# Antibody Substitutions Against a Kazal-like Domain-Containing Protein

The target is a Kazal-like domain-containing protein from Bacteroidota.

Target sequence: MKTKSFIIALFALLMMSFQCEEQNPADEVLADCIDPELIRKDMACLMIYDPVCGCDGKTYGNSCLAGISGVKSFEKGECPK

Starting antibody Fv, heavy chain (H:) and light chain (L:), each numbered sequentially: VH: EVQLQQSGAELVRPGALVKLSCKASGFDLTTFYIHWVKQRPEQGLELIGWILPLNGKAIYDPKFQDKASITADTSSNTAYLQLSSLTSEDTAVYYCARLGWGQKLYWGQGTTLTVSS VL: DIKMTQSPSSMSASLGESVTITCKASRDADKYVSWYQQKPWKSPKTLIYYADNLEDGVPSRFSGSGSGQDYSLTISSLESDDTATYYCLQVSKDTMTFGSGTKLELK

In silico complex, binder last:
Amino acid sequence: MKTKSFIIALFALLMMSFQCEEQNPADEVLADCIDPELIRKDMACLMIYDPVCGCDGKTYGNSCLAGISGVKSFEKGECPK
Amino acid sequence: EVQLQQSGAELVRPGALVKLSCKASGFDLTTFYIHWVKQRPEQGLELIGWILPLNGKAIYDPKFQDKASITADTSSNTAYLQLSSLTSEDTAVYYCARLGWGQKLYWGQGTTLTVSS
Amino acid sequence: DIKMTQSPSSMSASLGESVTITCKASRDADKYVSWYQQKPWKSPKTLIYYADNLEDGVPSRFSGSGSGQDYSLTISSLESDDTATYYCLQVSKDTMTFGSGTKLELK
């Protein structure tokens, strides 16, 4: 009985640890960066290239494109390479 | 770095349908406008239209509204130009392009389409 | 939308001469005009962007100028490699428009 309990508990710890290791910081950054309430799929943006770097690490062609994608914050210019 | 790689030459019959591809590398095409441009032999450059892949919304020059269908697949980072009811007037090189700094274009290498009976 | 009137449609010139190609916009283009060189079987190559900025790797004998409605490309000291067709492009917030092209041939 106790031996079975240790094996089950160790297996559960391994599965929890395995799941945590698969959690990747980029996924958390995307969740904090993108606000679904800001997404405007039907909105038109100007096509002028005036790039910004979004908090998601992606370059957007202009601030309007970042905004309609739901990006909460961005900085002027292309993202660093 | 920014590259647009277009599909290979096509030889097709009149009345057929063709779908040309433009694969982006060096950027995520989702949040950039992709333009399509036509050039008939010994002729100038004509804008067909453009798409914002984020929302799939395509805008067409009126001359091409009943000829062209522009789509994109963000998962493959690829834009497409579909041409229907092909005639000899559709024989041309087709370019995809993206705007860059100073509103210059980054050009794909072009795809030659030949419509021949 | 903005219309672009490019002239001349063709020209012949001698090696070492200076030539100027013009594009006139139907309204203020805000310097969003670029110039391209195209050789047979090749995609267009950027020469000038934002009216007067020389693209990296393009010889300094190419220059652009203009503002408002009037833009030009000047090629000083023509070389045989300059035989090509030249296009202007205007970009607005709503669309883009190509000039009709200028074929340059050497005498």

Structures and outcomes alike are computed predictions, not laboratory measurements.

## H:Leu99 to Ser

The first variant changed H:Leu99, in CDR-H3, to Ser. In the starting design, which was the first incumbent (the best design so far), this leucine packed against target Met47.

The substitution was disfavored by the calculation, so the incumbent stayed unchanged. The model could not place the serine variant reliably, so its contacts cannot be read. A likely reason is that a small, polar serine offered Met47 much less nonpolar surface than leucine.

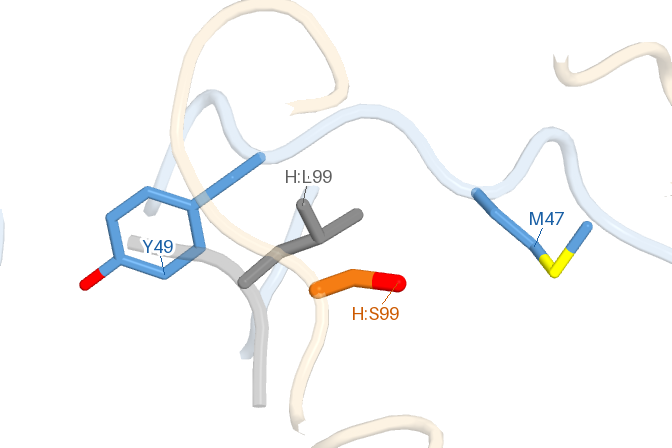
H:Leu99 to Ser, with the old side chain in gray, the new one in orange, and target Met47 and Tyr49 in blue. The close-ups each come from a single predicted structure, whose polar contacts are dashed; a bond that most other predictions lack is treated as absent in the text.

## L:Ser92 to Asp

L:Ser92, in CDR-L3, made only marginal contact with target Met47 and Ile48. This variant replaced it with Asp, adding a negative charge.

The calculation saw no real difference, and the incumbent was kept. Aspartate touched the same two residues just as lightly. The charge probably mattered little because the position sat at the margin of the interface.

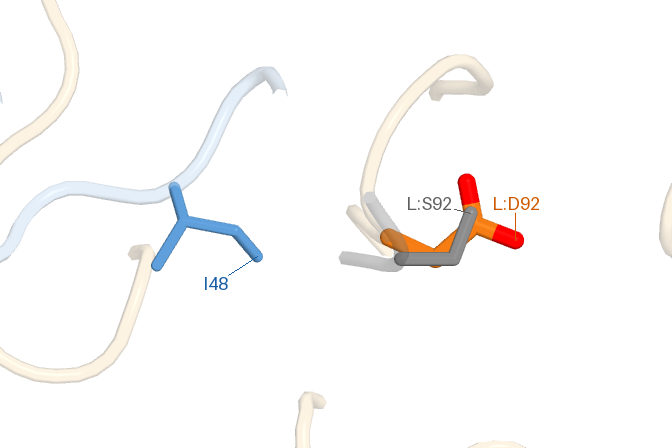
L:Ser92 to Asp, shown with target Ile48.

## H:Leu54 to Phe

H:Leu54, in CDR-H2, packed against target Ile68. The substitution to Phe kept the side chain nonpolar but made it larger and aromatic.

This variant ranked far higher and became the incumbent. Phenylalanine still packed on Ile68 and now also reached target Lys41 and Ser69. The larger side chain probably helped by covering more of the target's surface.

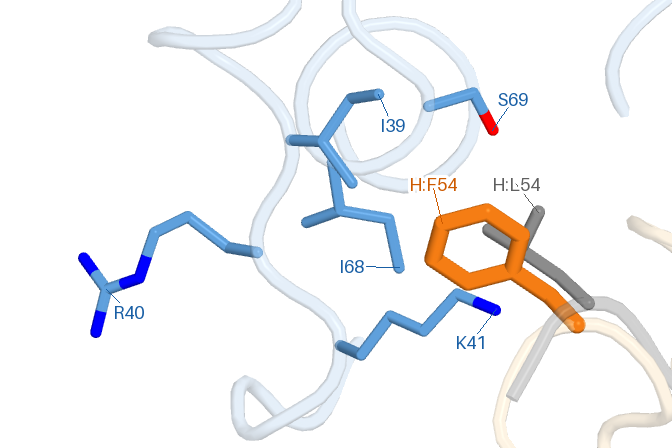
H:Leu54 to Phe, shown with target Ile39, Arg40, Lys41, Ile68 and Ser69.

## H:Thr31 to Asp, H:Phe32 to Tyr, H:Gln103 to Ala

Three substitutions were made together. In CDR-H1, H:Thr31 packed on target Tyr60, and H:Phe32 packed on Tyr49, Thr59 and Gly61. In CDR-H3, H:Gln103 packed on target Ile48, and its side chain hydrogen-bonded to the backbone of Tyr49.

Together they were predicted to diminish binding severely, and none was carried forward. The model gave no dependable placement, so the new contacts are unknown. Alanine cannot make glutamine's side-chain hydrogen bond, which may have contributed, but the three effects cannot be separated here.

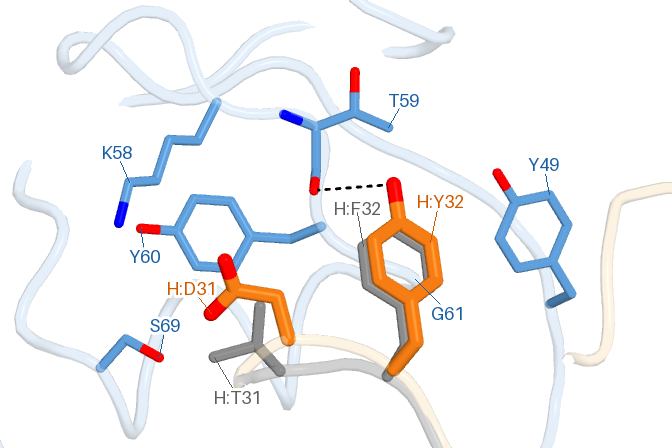
H:Thr31 to Asp and H:Phe32 to Tyr, shown with target Tyr49, Lys58, Thr59, Tyr60, Gly61 and Ser69.

## H:Lys57 to Leu, L:Asp94 to Asn, L:Thr95 to Leu

H:Lys57, in CDR-H2, grazed target Lys41 and Asp42. L:Asp94 and L:Thr95, both in CDR-L3, grazed Met47. All three were replaced at once.

The variant performed about as well in silico as the incumbent, which stayed in place. H:Leu57 had no lasting contact, and L:Leu95 still only brushed Met47. L:Asn94 packed on target Leu46 and hydrogen-bonded to the backbone of Met47, while neighboring L:Lys93 lost its packing on Leu46 and its backbone pairing with Met47. These gains and losses may have roughly cancelled.

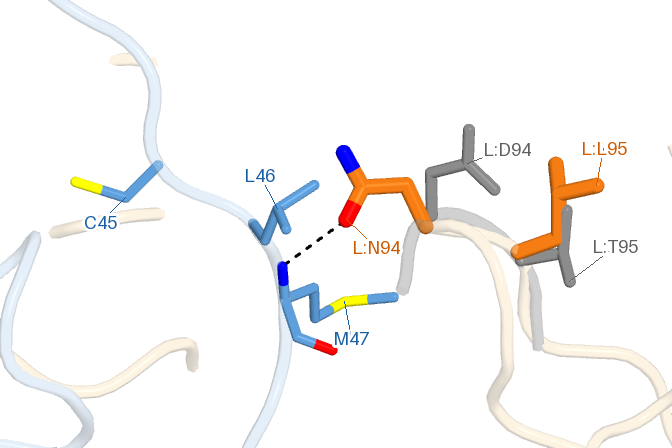
L:Asp94 to Asn and L:Thr95 to Leu, shown with target Cys45, Leu46 and Met47.

## H:Asn55 to Gly

H:Asn55, in CDR-H2, packed on target Lys41, and its side chain hydrogen-bonded to that residue's backbone. Changing it to Gly removed the side chain.

The substitution was expected to hurt badly, and the incumbent kept its asparagine. Glycine held no steady contact with the target. New contacts from H:Thr31 to target Thr59 and Gly61, and from H:Tyr33 to Cys45, did not make up for the change. The likeliest cause is the loss of asparagine's polar side chain.

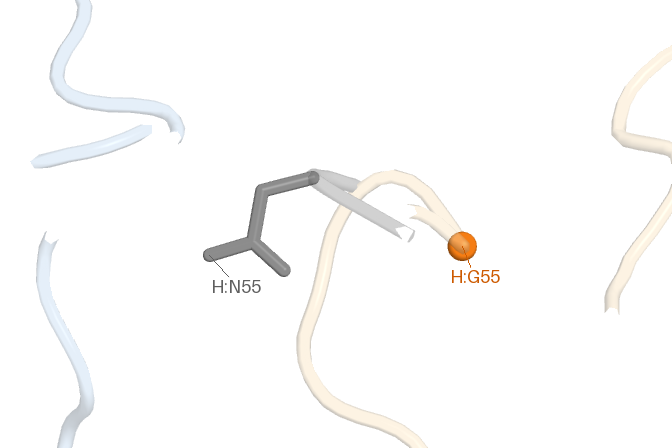
H:Asn55 to Gly, with the old binder laid onto the new pose and no target residue close enough to be drawn.

## H:Thr31 to Asp, H:Phe32 to Tyr, L:Ser92 to Tyr

The two CDR-H1 substitutions returned, this time with L:Ser92 to Tyr instead of the change at H:Gln103. As before, H:Thr31 packed on target Tyr60, H:Phe32 on Tyr49, Thr59 and Gly61, and L:Ser92 only grazed Met47 and Ile48.

The variant ranked far lower, and the incumbent held. Yet its contacts looked attractive: H:Asp31 formed a salt bridge with target Lys58 and packed on Tyr60, while H:Tyr32 packed on Tyr49 and Gly61 and hydrogen-bonded to the backbone of Thr59. L:Tyr92 made no steady contact. The contacts do not explain the poor result.

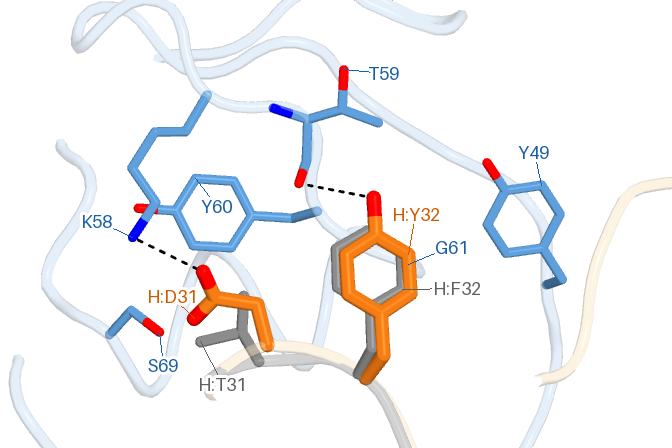
H:Thr31 to Asp and H:Phe32 to Tyr, shown with target Tyr49, Lys58, Thr59, Tyr60, Gly61 and Ser69.

## H:Tyr33 to Phe, H:Gly102 to Tyr, L:Ser92 to His

H:Tyr33, in CDR-H1, packed on target Met47 and Leu65, and its side chain hydrogen-bonded to the backbone of Cys45. H:Gly102, in CDR-H3, had no steady contact, and L:Ser92 touched Met47 and Ile48 only lightly. All three were substituted together.

The calculation favored this variant, and all three substitutions entered the incumbent. H:Phe33 gave up the hydrogen bond but packed on Cys45, Leu46, Met47 and Leu65. Neither H:Tyr102 nor L:His92 made steady contact. The broader nonpolar packing of H:Phe33 may have helped, but no variant tested it alone.

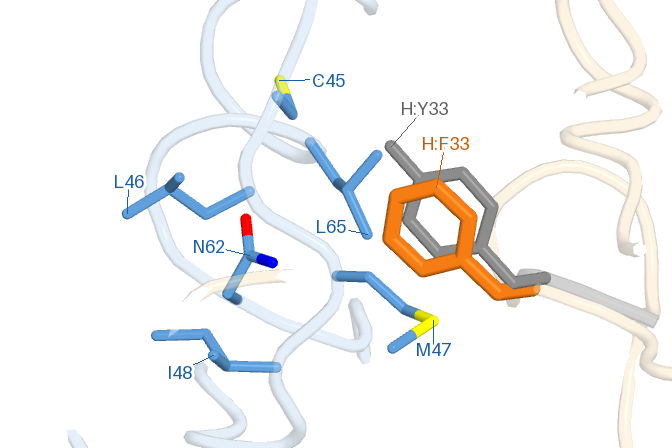
H:Tyr33 to Phe, shown with target Cys45, Leu46, Met47, Ile48, Asn62 and Leu65.

## H:Phe32 to Ile

H:Phe32, in CDR-H1, packed on target Tyr49, Thr59 and Gly61. The substitution to Ile exchanged an aromatic ring for a smaller nonpolar side chain.

It was predicted to boost binding, and isoleucine joined the incumbent. H:Ile32 itself touched only Tyr49. Its neighbor H:Thr31, however, now packed on target Lys58, hydrogen-bonded through its side chain to the backbone of Thr59, and paired backbone to backbone with Gly61. Those gains may have outweighed the contacts lost at position 32.

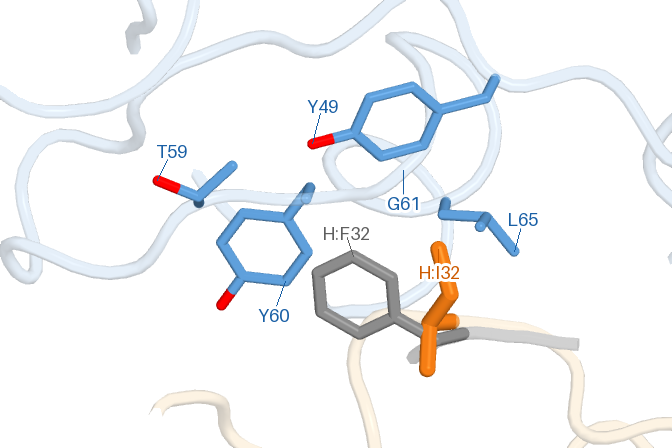
H:Phe32 to Ile, shown with target Tyr49, Thr59, Tyr60, Gly61 and Leu65.

## H:Thr31 to Ile

H:Thr31 now packed on target Lys58 and Tyr60, with its side chain bonded to the backbone of Thr59 and its backbone paired with Gly61. This variant replaced it with Ile.

It underperformed in silico by a wide margin, so threonine stayed. Isoleucine kept the packing on Tyr60 and the backbone pairing with Gly61, but lost the contacts with Lys58 and Thr59. The probable reason is polarity: isoleucine's side chain cannot form a hydrogen bond.

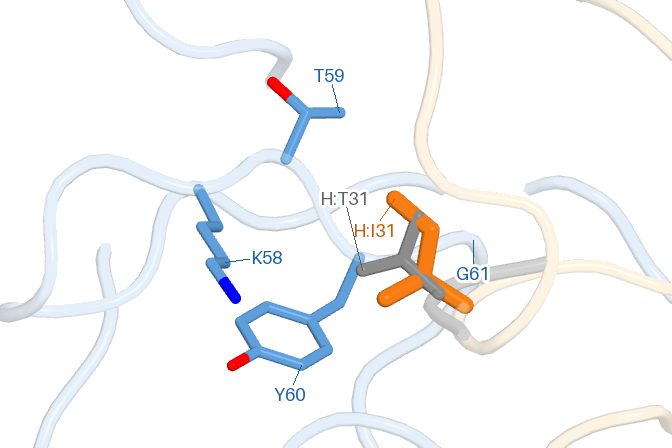
H:Thr31 to Ile, shown with target Lys58, Thr59, Tyr60 and Gly61.

## H:Ile32 to Tyr

H:Ile32 packed on target Tyr49. Tyr brought back an aromatic ring, with a hydroxyl group.

The variant ranked lower, and the incumbent kept isoleucine. Tyrosine gained packing on target Gly61 and a hydrogen bond to the backbone of Thr59, but H:Thr31 lost its contacts with Lys58, Thr59 and Gly61. As with phenylalanine here, the larger ring may have cost more at position 31 than it gained at 32.

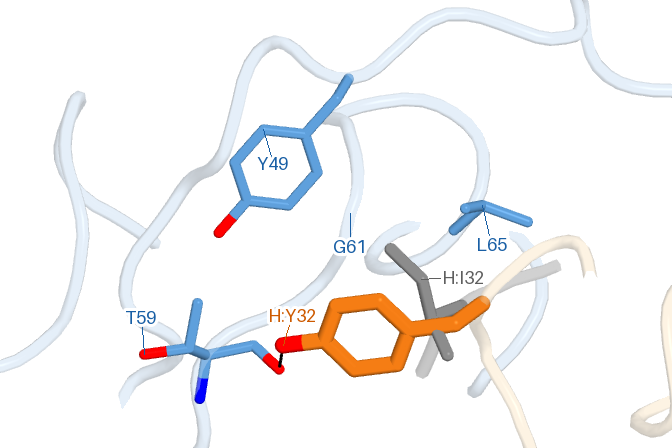
H:Ile32 to Tyr, shown with target Tyr49, Thr59, Gly61 and Leu65.

## H:Trp50 to Asn

H:Trp50, in CDR-H2, packed on target Met47. Asn replaced this large aromatic side chain with a small polar one.

The two designs were rated about equal, and tryptophan remained. Asparagine barely reached Met47, and H:Phe33 lost its packing on Cys45. The contacts do not show why these losses cost so little.

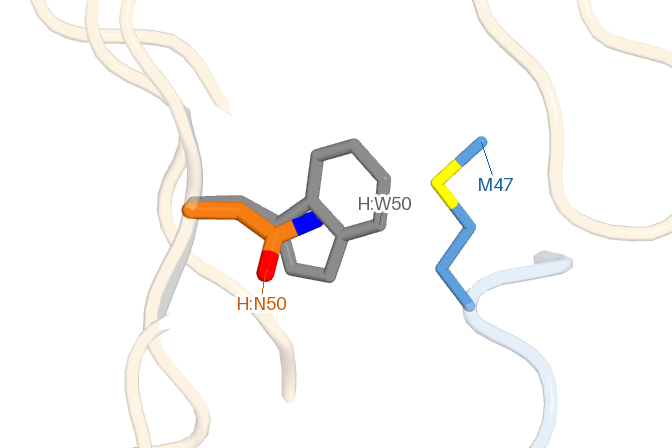
H:Trp50 to Asn, shown with target Met47.

## H:Phe33 to Trp, H:Gly100 to Arg, H:Trp101 to Arg

H:Phe33 packed on target Cys45, Leu46, Met47 and Leu65. In CDR-H3, H:Gly100 grazed Tyr49, while H:Trp101 packed on Tyr49, Pro51 and Glu78 and hydrogen-bonded to Glu78. All three were changed together.

Overall, the calculation barely distinguished the variant from the incumbent, which was retained. H:Trp33 kept all four contacts, and H:Arg100 still only grazed Tyr49. H:Arg101 kept Tyr49 but lost Pro51 and Glu78, and H:Leu99 moved its packing from Met47 to Tyr49. Opposing effects could be hidden in this result.

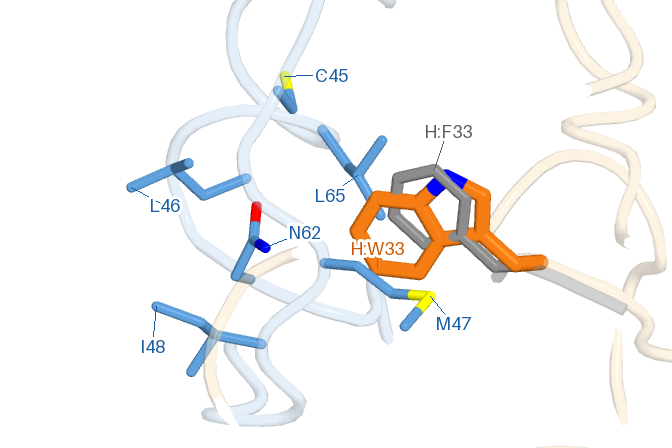
H:Phe33 to Trp, shown with target Cys45, Leu46, Met47, Ile48, Asn62 and Leu65.

## H:Leu99 to Ser, in the updated incumbent

The opening substitution was repeated in the changed surroundings, where H:Leu99 again packed on target Met47.

Serine was again disfavored, and leucine stayed. This time the placement could be read: H:Ser99 lost Met47 and only skimmed Tyr49. That fits the earlier inference that this position needs nonpolar surface.

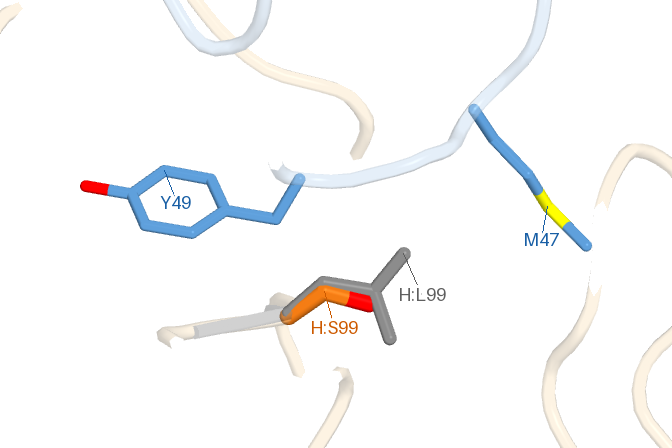
H:Leu99 to Ser, shown with target Met47 and Tyr49.

## H:Lys57 to Asn

H:Lys57, in CDR-H2, lightly touched target Asp42. Asn removed its positive charge and shortened the side chain.

The predicted ranking hardly moved, and lysine was kept. Asparagine made no steady contact. Lysine's touch was probably too slight for its loss to matter.

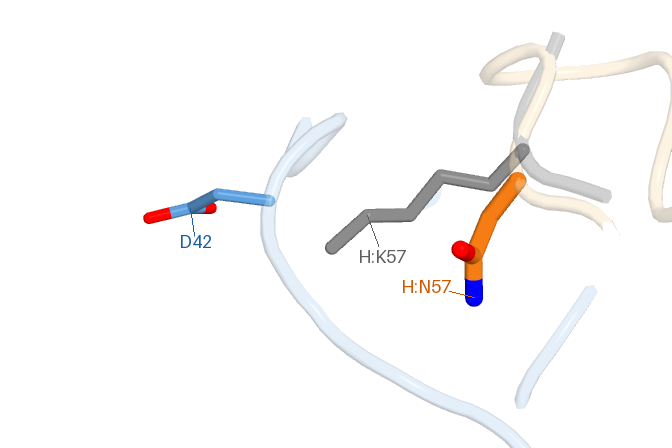
H:Lys57 to Asn, shown with target Asp42.

## The best design

The best design overall was the last incumbent, carrying H:Phe32 to Ile, H:Tyr33 to Phe, H:Leu54 to Phe, H:Gly102 to Tyr and L:Ser92 to His. It ranked far higher than the starting design.

Final sequence, heavy and light chains: VH: EVQLQQSGAELVRPGALVKLSCKASGFDLTTIFIHWVKQRPEQGLELIGWILPFNGKAIYDPKFQDKASITADTSSNTAYLQLSSLTSEDTAVYYCARLGWYQKLYWGQGTTLTVSS VL: DIKMTQSPSSMSASLGESVTITCKASRDADKYVSWYQQKPWKSPKTLIYYADNLEDGVPSRFSGSGSGQDYSLTISSLESDDTATYYCLQVHKDTMTFGSGTKLELK

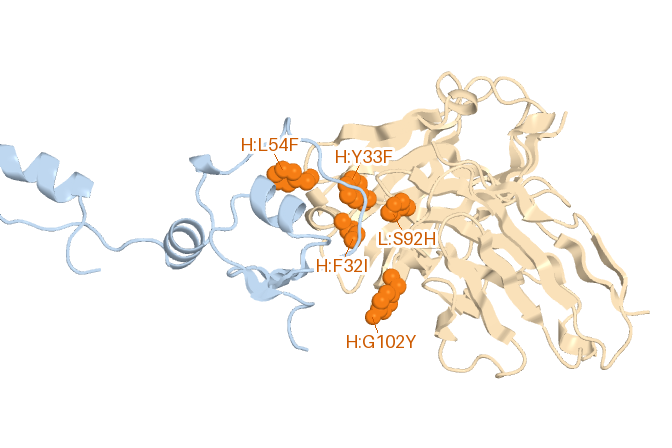
The whole final complex, with the target in pale blue, the binder in pale orange, and side chains that differ from the start as orange spheres.

## What this target wants from a binder

The predictions favor a large aromatic side chain at H:54, where Phe packed on target Lys41, Ile68 and Ser69. Beside it, H:55 needs a side chain that can hydrogen-bond to the backbone of Lys41; Asn did this, and Gly should be avoided.

At H:31, the predictions favor Thr, small and able to hydrogen-bond, near target Lys58, Thr59 and Tyr60. Ile was strongly disfavored. Asp did poorly too, but only alongside other changes. At H:32, Ile outranked both Phe and Tyr, so a larger ring is best avoided there.

H:99 calls for a nonpolar side chain such as Leu against Met47, since Ser ranked lower in both settings. H:33 appears to suit a large aromatic, but Phe and Trp were each tested only in combination.

Other positions were more forgiving. H:50 tolerated Asn, H:57 tolerated Asn alone and Leu in combination, and L:92 tolerated Asp. The value of Gln at H:103, Tyr at H:102 and His at L:92 remains unresolved, because none was tested alone.